# Editing a nanobody against a SnoaL-like domain

The target was a SnoaL-like domain-containing protein from Actinomycetes.

Target sequence: MPGYVPTADDVASVLAWFDTYDALAAARDYEAMADVAVFPLNEVTDDGKGNASATQTDRAAYVAQMAQVMGGADDVKLETTRTPHFLSDSLVFVISDGTMTYQGETTPIRYGDLLLKTGGEWKFQTMVQGGWG

Starting nanobody, numbered sequentially: QVQLVESGGGSAQPGGSLRLSCAVSGSIFNLYRMGWFRQAPGKQRELVARINAVTGKINYADSVKGRFTISRDNGWNTVYLQSNSLKPEDSAVYYCNVVKIYFGGKVALDYWGQGTQVTVSS

In silico complex, binder last:
């Protein structure tokens, strides 16, 4: 079967959803950020030595983790391009490519997110970051 | 959640060695950086050594280059600081630090241990 071919509106909906999520993060509204994820939230990474793993985070742990950044947290400058890759009208992988700058150090980054649509709304299901070391 | 527990501190003679360890529990997802900082009485906390987890780059403070070596195990469950040729100036509380980055929030999350005392006597 040929793969799903997204419309321009499909792509725009995903990009707009990230703009909304970014605004929630800027407002430090961690409860609202958690409302746009499916729990347990799947986190996939590797150790830079050929071993990959997945862990799950429940909602309370996710909110606590986000809130633990105390008043001493520094801003991160993120310059990325997001590219949605639709598997269906309700399943999309979003690849982010770019750079991150923190405390004067600029690091090239590439990461991914699996979004699913449920009840008409996009939500995070899996976050992927790898390539350490 | 990430929890950090330092160990391996204590007293040493000048020229001696100590090996500090930091047990890191929790997910390594979004791990950006691990390192060691220290703070002597009346001074600001200063970087000793760190590893960028994305690039593998290691940085040392000038005052410890050639004497201290930072390392980690394969799974990032333990970060080490091998401290050789110790001097009285190295006396301080040493803190383990882990930094995680949440790209969706553009937020750096710093985690700190409670610290371990290193005392180098004359």

None of these binders was made or tested; all structures and binding effects are computed predictions.

## 1. F103L and G104R

In the binder's CDR3, F103 lay against target L78, M100, I109, Y111 and Q129, while G104 only grazed target Y21, D22 and A25. Carrying F103L and G104R, the binder was predicted to bind better than the starting design and became the current lead. L103 kept much of the hydrophobic contact. R104 formed a salt bridge with target D113, hydrogen-bonded to Q129 and packed against Y21, Y111, F124 and M127. Filling this site plausibly helped, although the edits were not separated.

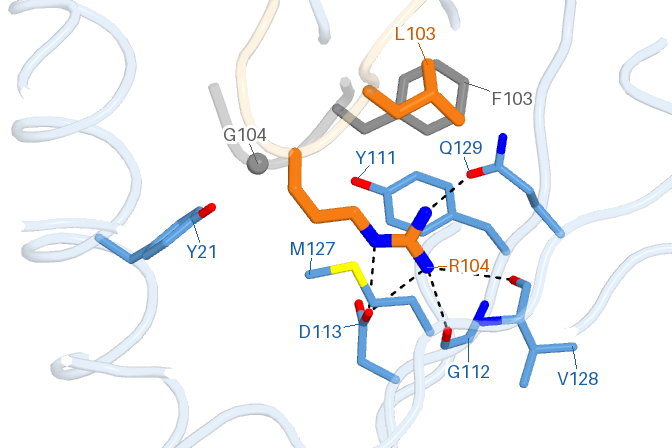
F103L and G104R, with old side chains gray, new ones orange, and target residues including Y21, Y111 and D113 blue. Dashes in these pictures mark polar contacts in a single prediction; the description keeps to bonds found in a majority of the models.

## 2. V54N and V107K

Binder V54 in CDR2 touched target W132, and V107 in CDR3 touched target A73. With V54N and V107K, the modelled complex was about as stable as before, so the current lead stood. N54 still met W132. K107 paired with target D75 but approached target R28, whose like charge may have offset the salt bridge.

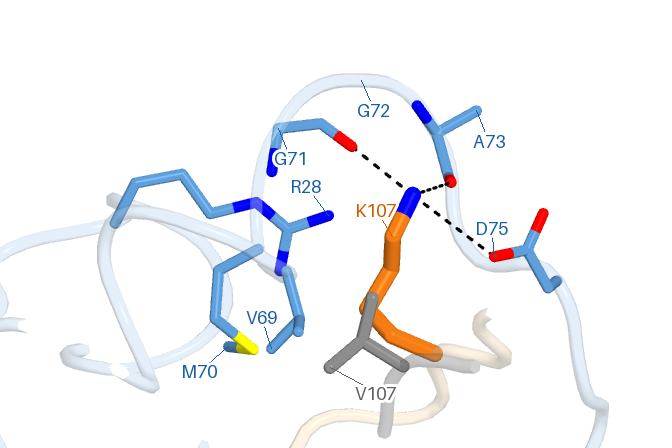
V107K with target R28, A73 and D75.

## 3. I101V

Binder I101 in CDR3 contacted target V76, M100, Y102 and W132. Following I101V, predicted binding was enhanced, and this candidate became the current lead. Valine retained only M100, but binder Y32 regained a hydrogen bond to target T107 and binder R33 a salt bridge with target E105. The change may have let CDR1 settle more favorably.

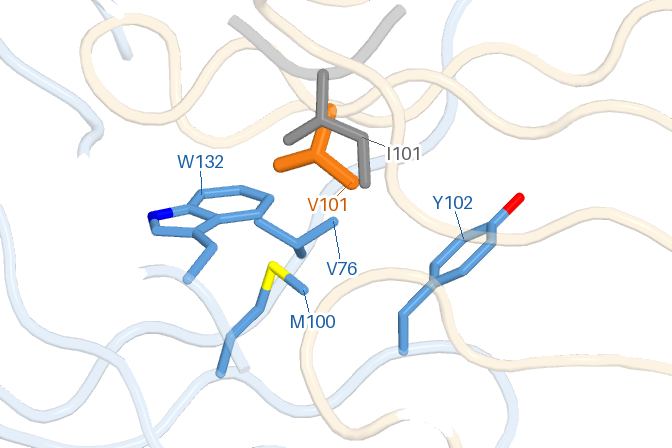
I101V with target V76, M100, Y102 and W132.

## 4. D110N

Binder D110 in CDR3 hydrogen-bonded to target Y102 near the like-charged target D74. Carrying D110N, the binder was expected to bind much like the current lead, which was retained. Asparagine hydrogen-bonded to both residues, suggesting that the repulsion it removed had cost little.

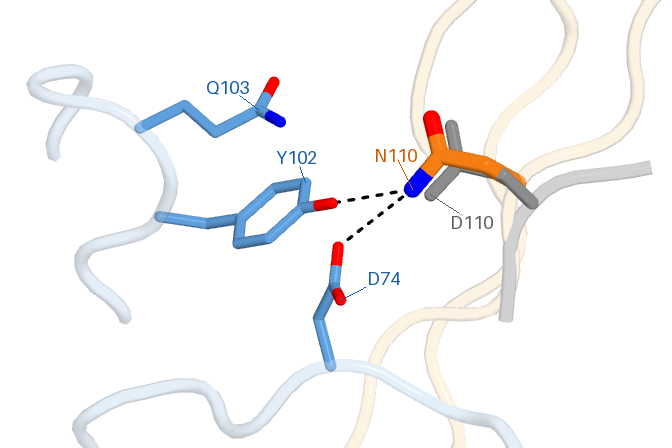
D110N with target D74, Y102 and Q103.

## 5. Y32A and R33K

In CDR1, binder Y32 rested on target M100 and T107, hydrogen-bonding to the latter, while R33 engaged target Q103 and E105. Once the binder acquired Y32A and R33K, the computed complex was less stable, and both edits were dropped. K33 preserved the E105 salt bridge but not the Q103 hydrogen bond, and A32 made no lasting contact. Either loss could have contributed.

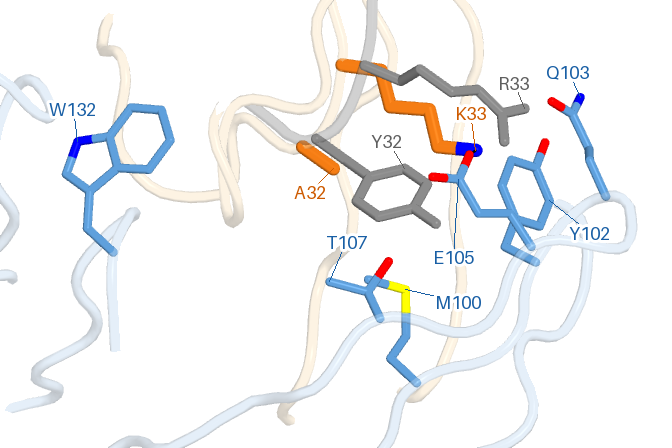
Y32A and R33K with target M100, Q103, E105 and T107.

## 6. R50H and N52Y

In CDR2, binder R50 formed a salt bridge with target E105, and N52 hydrogen-bonded to target E105 and T107. Following R50H and N52Y, predicted binding was reduced, and the pair was discarded. H50 lost contact, Y52 only brushed E105, and binder R33 also lost its salt bridge. The carboxylate was stripped of its polar partners, a likely cause.

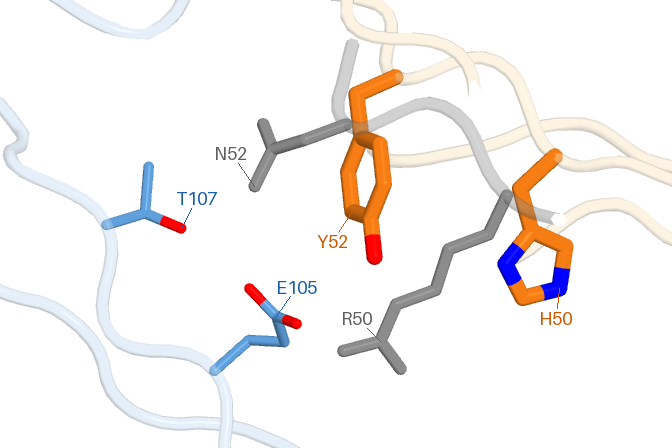
R50H and N52Y with target E105 and T107.

## 7. V54T and L103T

Binder V54 touched target T107 and W132 and shared a backbone hydrogen bond with G133; binder L103 lay against target L78, Y111 and W132. Carrying V54T and L103T, the binder was predicted to bind worse than the current lead, which stayed. Both threonines lost W132, and the G133 bond disappeared. T103 hydrogen-bonded to target Q129, but this apparently did not repay the lost nonpolar packing.

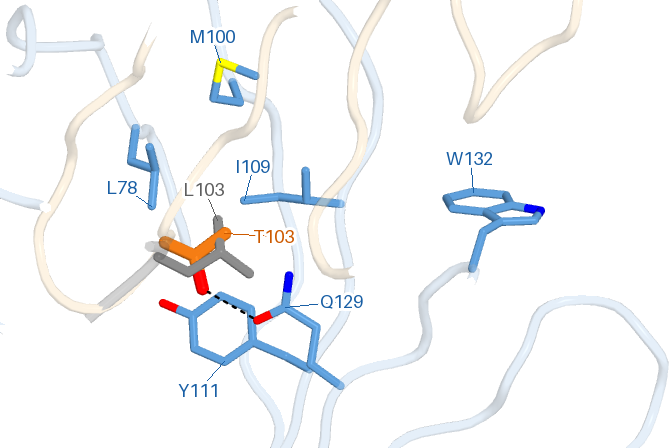
L103T with target L78, Y111, Q129 and W132.

## 8. F29W and L31F

In CDR1, binder F29 covered target E43, V44, T45, M127 and Q129, whereas L31 scarcely reached target W132. With F29W and L31F, the complex was computed to be about as stable as before, and neither was adopted. F31 remained peripheral and W29 held no persistent contact. The contacts do not explain why that loss was tolerated.

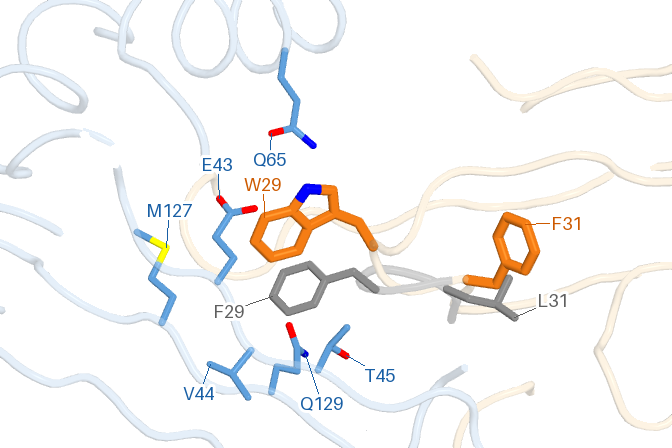
F29W and L31F with target E43, V44, T45 and M127.

## 9. F29L and Y32K

Binder F29 lay on the target strands bearing E43 and M127, and Y32 on target M100 and T107. Following F29L and Y32K, modelled binding was reduced, so the current lead remained. The binder shifted, moving L29 to target D47, G48, G130 and G131. K32 kept M100 but lost T107, and binder R104 lost some contacts. The paired edits may have unseated CDR1.

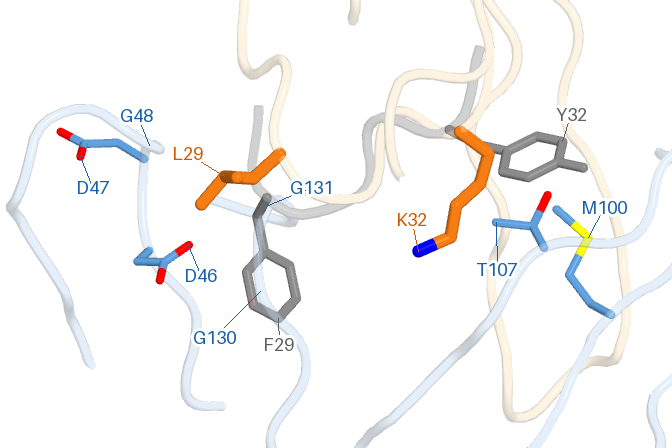
F29L and Y32K with target D47, M100 and T107, the old binder superimposed on the new pose.

## 10. R104K

Binder R104 reached target D113 past Y21, Y111, F124 and M127, hydrogen-bonding to Q129 and the G112 backbone. Carrying R104K, the binder was predicted to bind like the current lead, and arginine stayed. Lysine kept the salt bridge and most of the packing, so arginine's additional hydrogen bonds seemed dispensable.

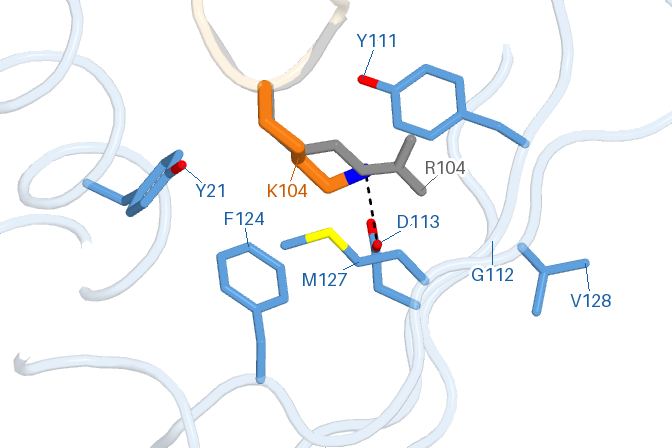
R104K with target Y21, D113, F124 and M127.

## 11. Y32A

Binder Y32 offered its ring to target M100 and T107, along with a hydrogen bond to T107. With Y32A alone, the predicted complex was less stable, and the edit was rejected. Alanine made no sustained contact, and new contacts from binder R33 did not compensate. Tyrosine therefore appeared valuable in itself, probably because it combines a broad nonpolar face with a hydroxyl.

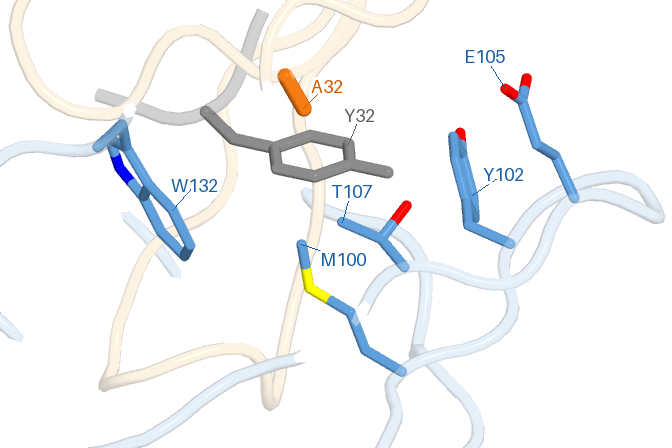
Y32A with target M100 and T107.

## 12. R104V

Binder R104 joined aromatic packing to a salt bridge with target D113. Following R104V, computed binding was reduced, and arginine was kept. Valine touched only target Y21 and M127. Short and nonpolar, it offered the D113 carboxylate no partner, which probably accounted for the decline.

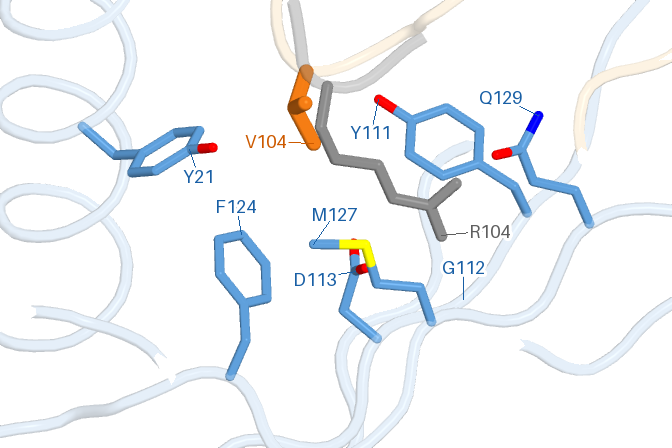
R104V with target Y21, D113 and M127.

## 13. Y32K and D110K

Binder Y32 contacted target M100 and T107, while binder D110 bonded to target Y102 beside D74. Carrying Y32K and D110K, the binder was expected to bind worse than the current lead, and neither edit was kept. K110 gained a salt bridge with D74, but the pose shifted, K32 barely reached the tyrosine's partners, and binder F29 left target E43–T45. Losing Y32 was a plausible cause, though not isolated here.

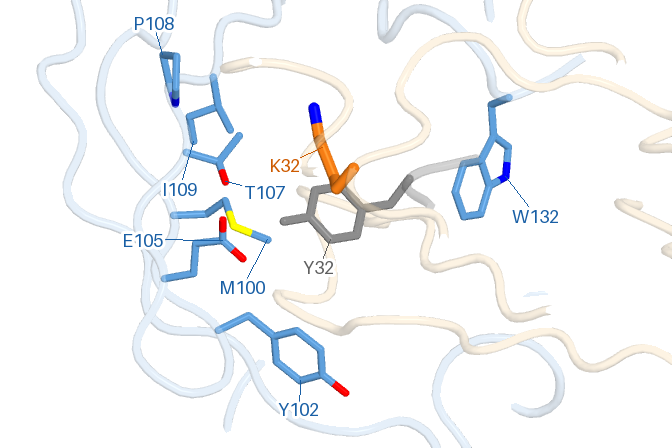
Y32K with target M100, T107 and P108.

## 14. V107I

Binder V107 lay against target M70, A73 and D74. With V107I, the modelled complex was about as stable as before, and valine remained. Isoleucine touched only A73. Together with the lysine candidate, this suggested a permissive position.

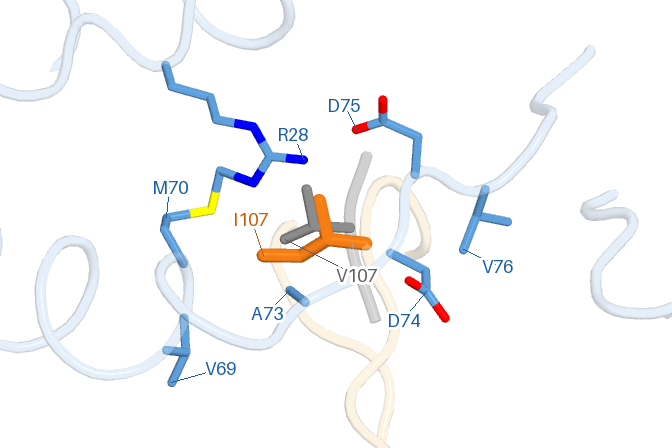
V107I with target M70, A73 and D74.

## 15. L31H and R104N

Binder L31 grazed target W132, and R104 paired with target D113. Following L31H and R104N, predicted binding was essentially unaltered, leaving the current lead in place. H31 made no steady contact. N104 hydrogen-bonded to D113, touched target Y111 and kept a backbone bond to Y21. A neutral donor might thus substitute for the charge, although new contacts from binder N30, N52 and K100 could also have compensated.

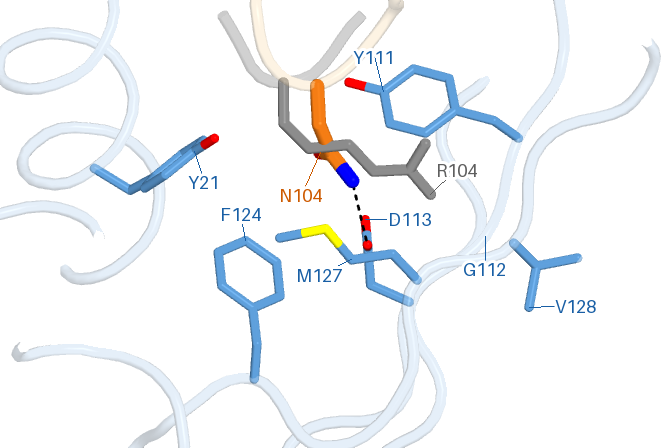
R104N with target Y21, Y111 and D113.

## 16. I28L

Binder I28 in CDR1 touched target D47. Carrying I28L, the binder was predicted to bind like the current lead, and the edit was not retained. Leucine lost this contact, which presumably contributed little, since an aliphatic chain is a poor partner for aspartate.

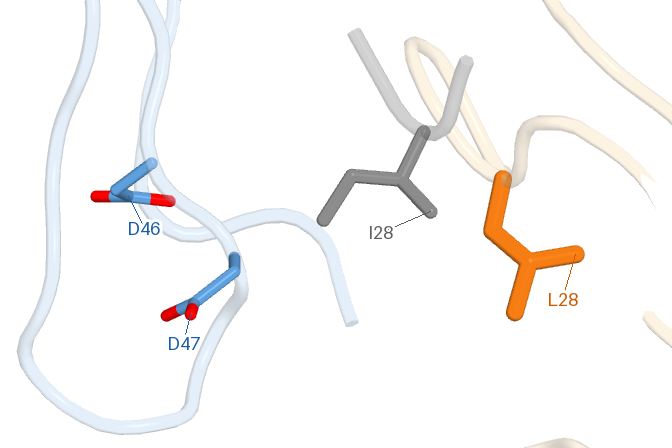
I28L with target D46 and D47.

## 17. V101I and G105Q

In CDR3, binder V101 touched target M100, and G105 lightly met target Y21, A25 and M70. With V101I and G105Q, the computed complex was less stable, and both were set aside. I101 regained target V76 and Y102, and Q105 reached target M33 and M66, but binder R50 and N52 lost their bonds to target E105. Isoleucine had already fared worse than valine, so the glutamine's share was uncertain.

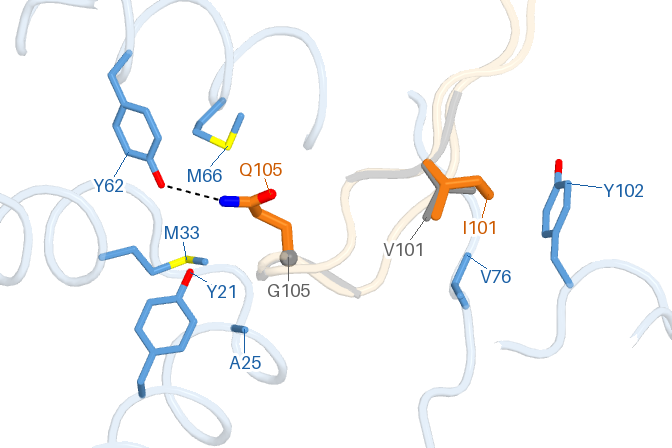
V101I and G105Q with target M33, M66, V76 and Y102.

## 18. L31T and V101L

Binder L31 scarcely touched target W132, and V101 contacted only target M100. Following L31T and V101L, predicted binding was enhanced, and this candidate became the current lead. T31 stayed peripheral, while L101 added target V76. Leucine's branching may have suited this site better than isoleucine's, although a contribution from T31 could not be excluded.

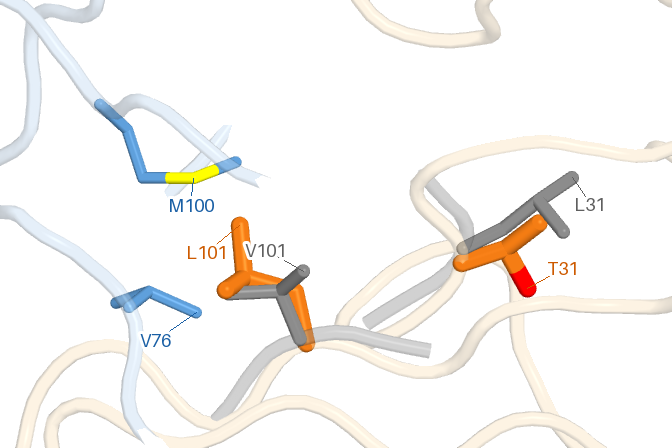
L31T and V101L with target V76 and M100.

## What the target asks of a binder

The best design carried L31T, I101L, F103L and G104R and was predicted to bind far better than the starting nanobody, with a confidently modelled interface.

Final sequence: QVQLVESGGGSAQPGGSLRLSCAVSGSIFNTYRMGWFRQAPGKQRELVARINAVTGKINYADSVKGRFTISRDNGWNTVYLQSNSLKPEDSAVYYCNVVKLYLRGKVALDYWGQGTQVTVSS

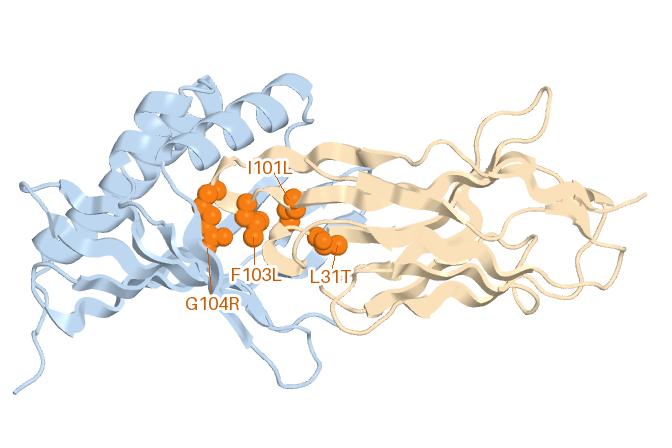
The final complex, with the target pale blue, the binder pale orange and side chains differing from the start as orange spheres.

In CDR3, the predictions favored a side chain at binder position 104 that could bond to target D113: arginine, lysine or possibly asparagine, but not valine. They favored leucine at 103, against target L78 and Y111, and leucine or valine over isoleucine at 101, against target M100, although leucine appeared at each only in paired edits.

In CDR1 and CDR2, they favored tyrosine at 32, facing target M100 and T107, and the polar set of binder R33, R50 and N52 around target E105. Binder F29 packed broadly but was not shown to be essential, and positions 28, 31, 107 and 110 tolerated some change.

The predictions argued against replacing Y32 with alanine or lysine, depriving target E105 of its partners, or placing threonine at both 54 and 103. Salt bridges added at target D74 or D75, each alongside another edit, brought no predicted gain.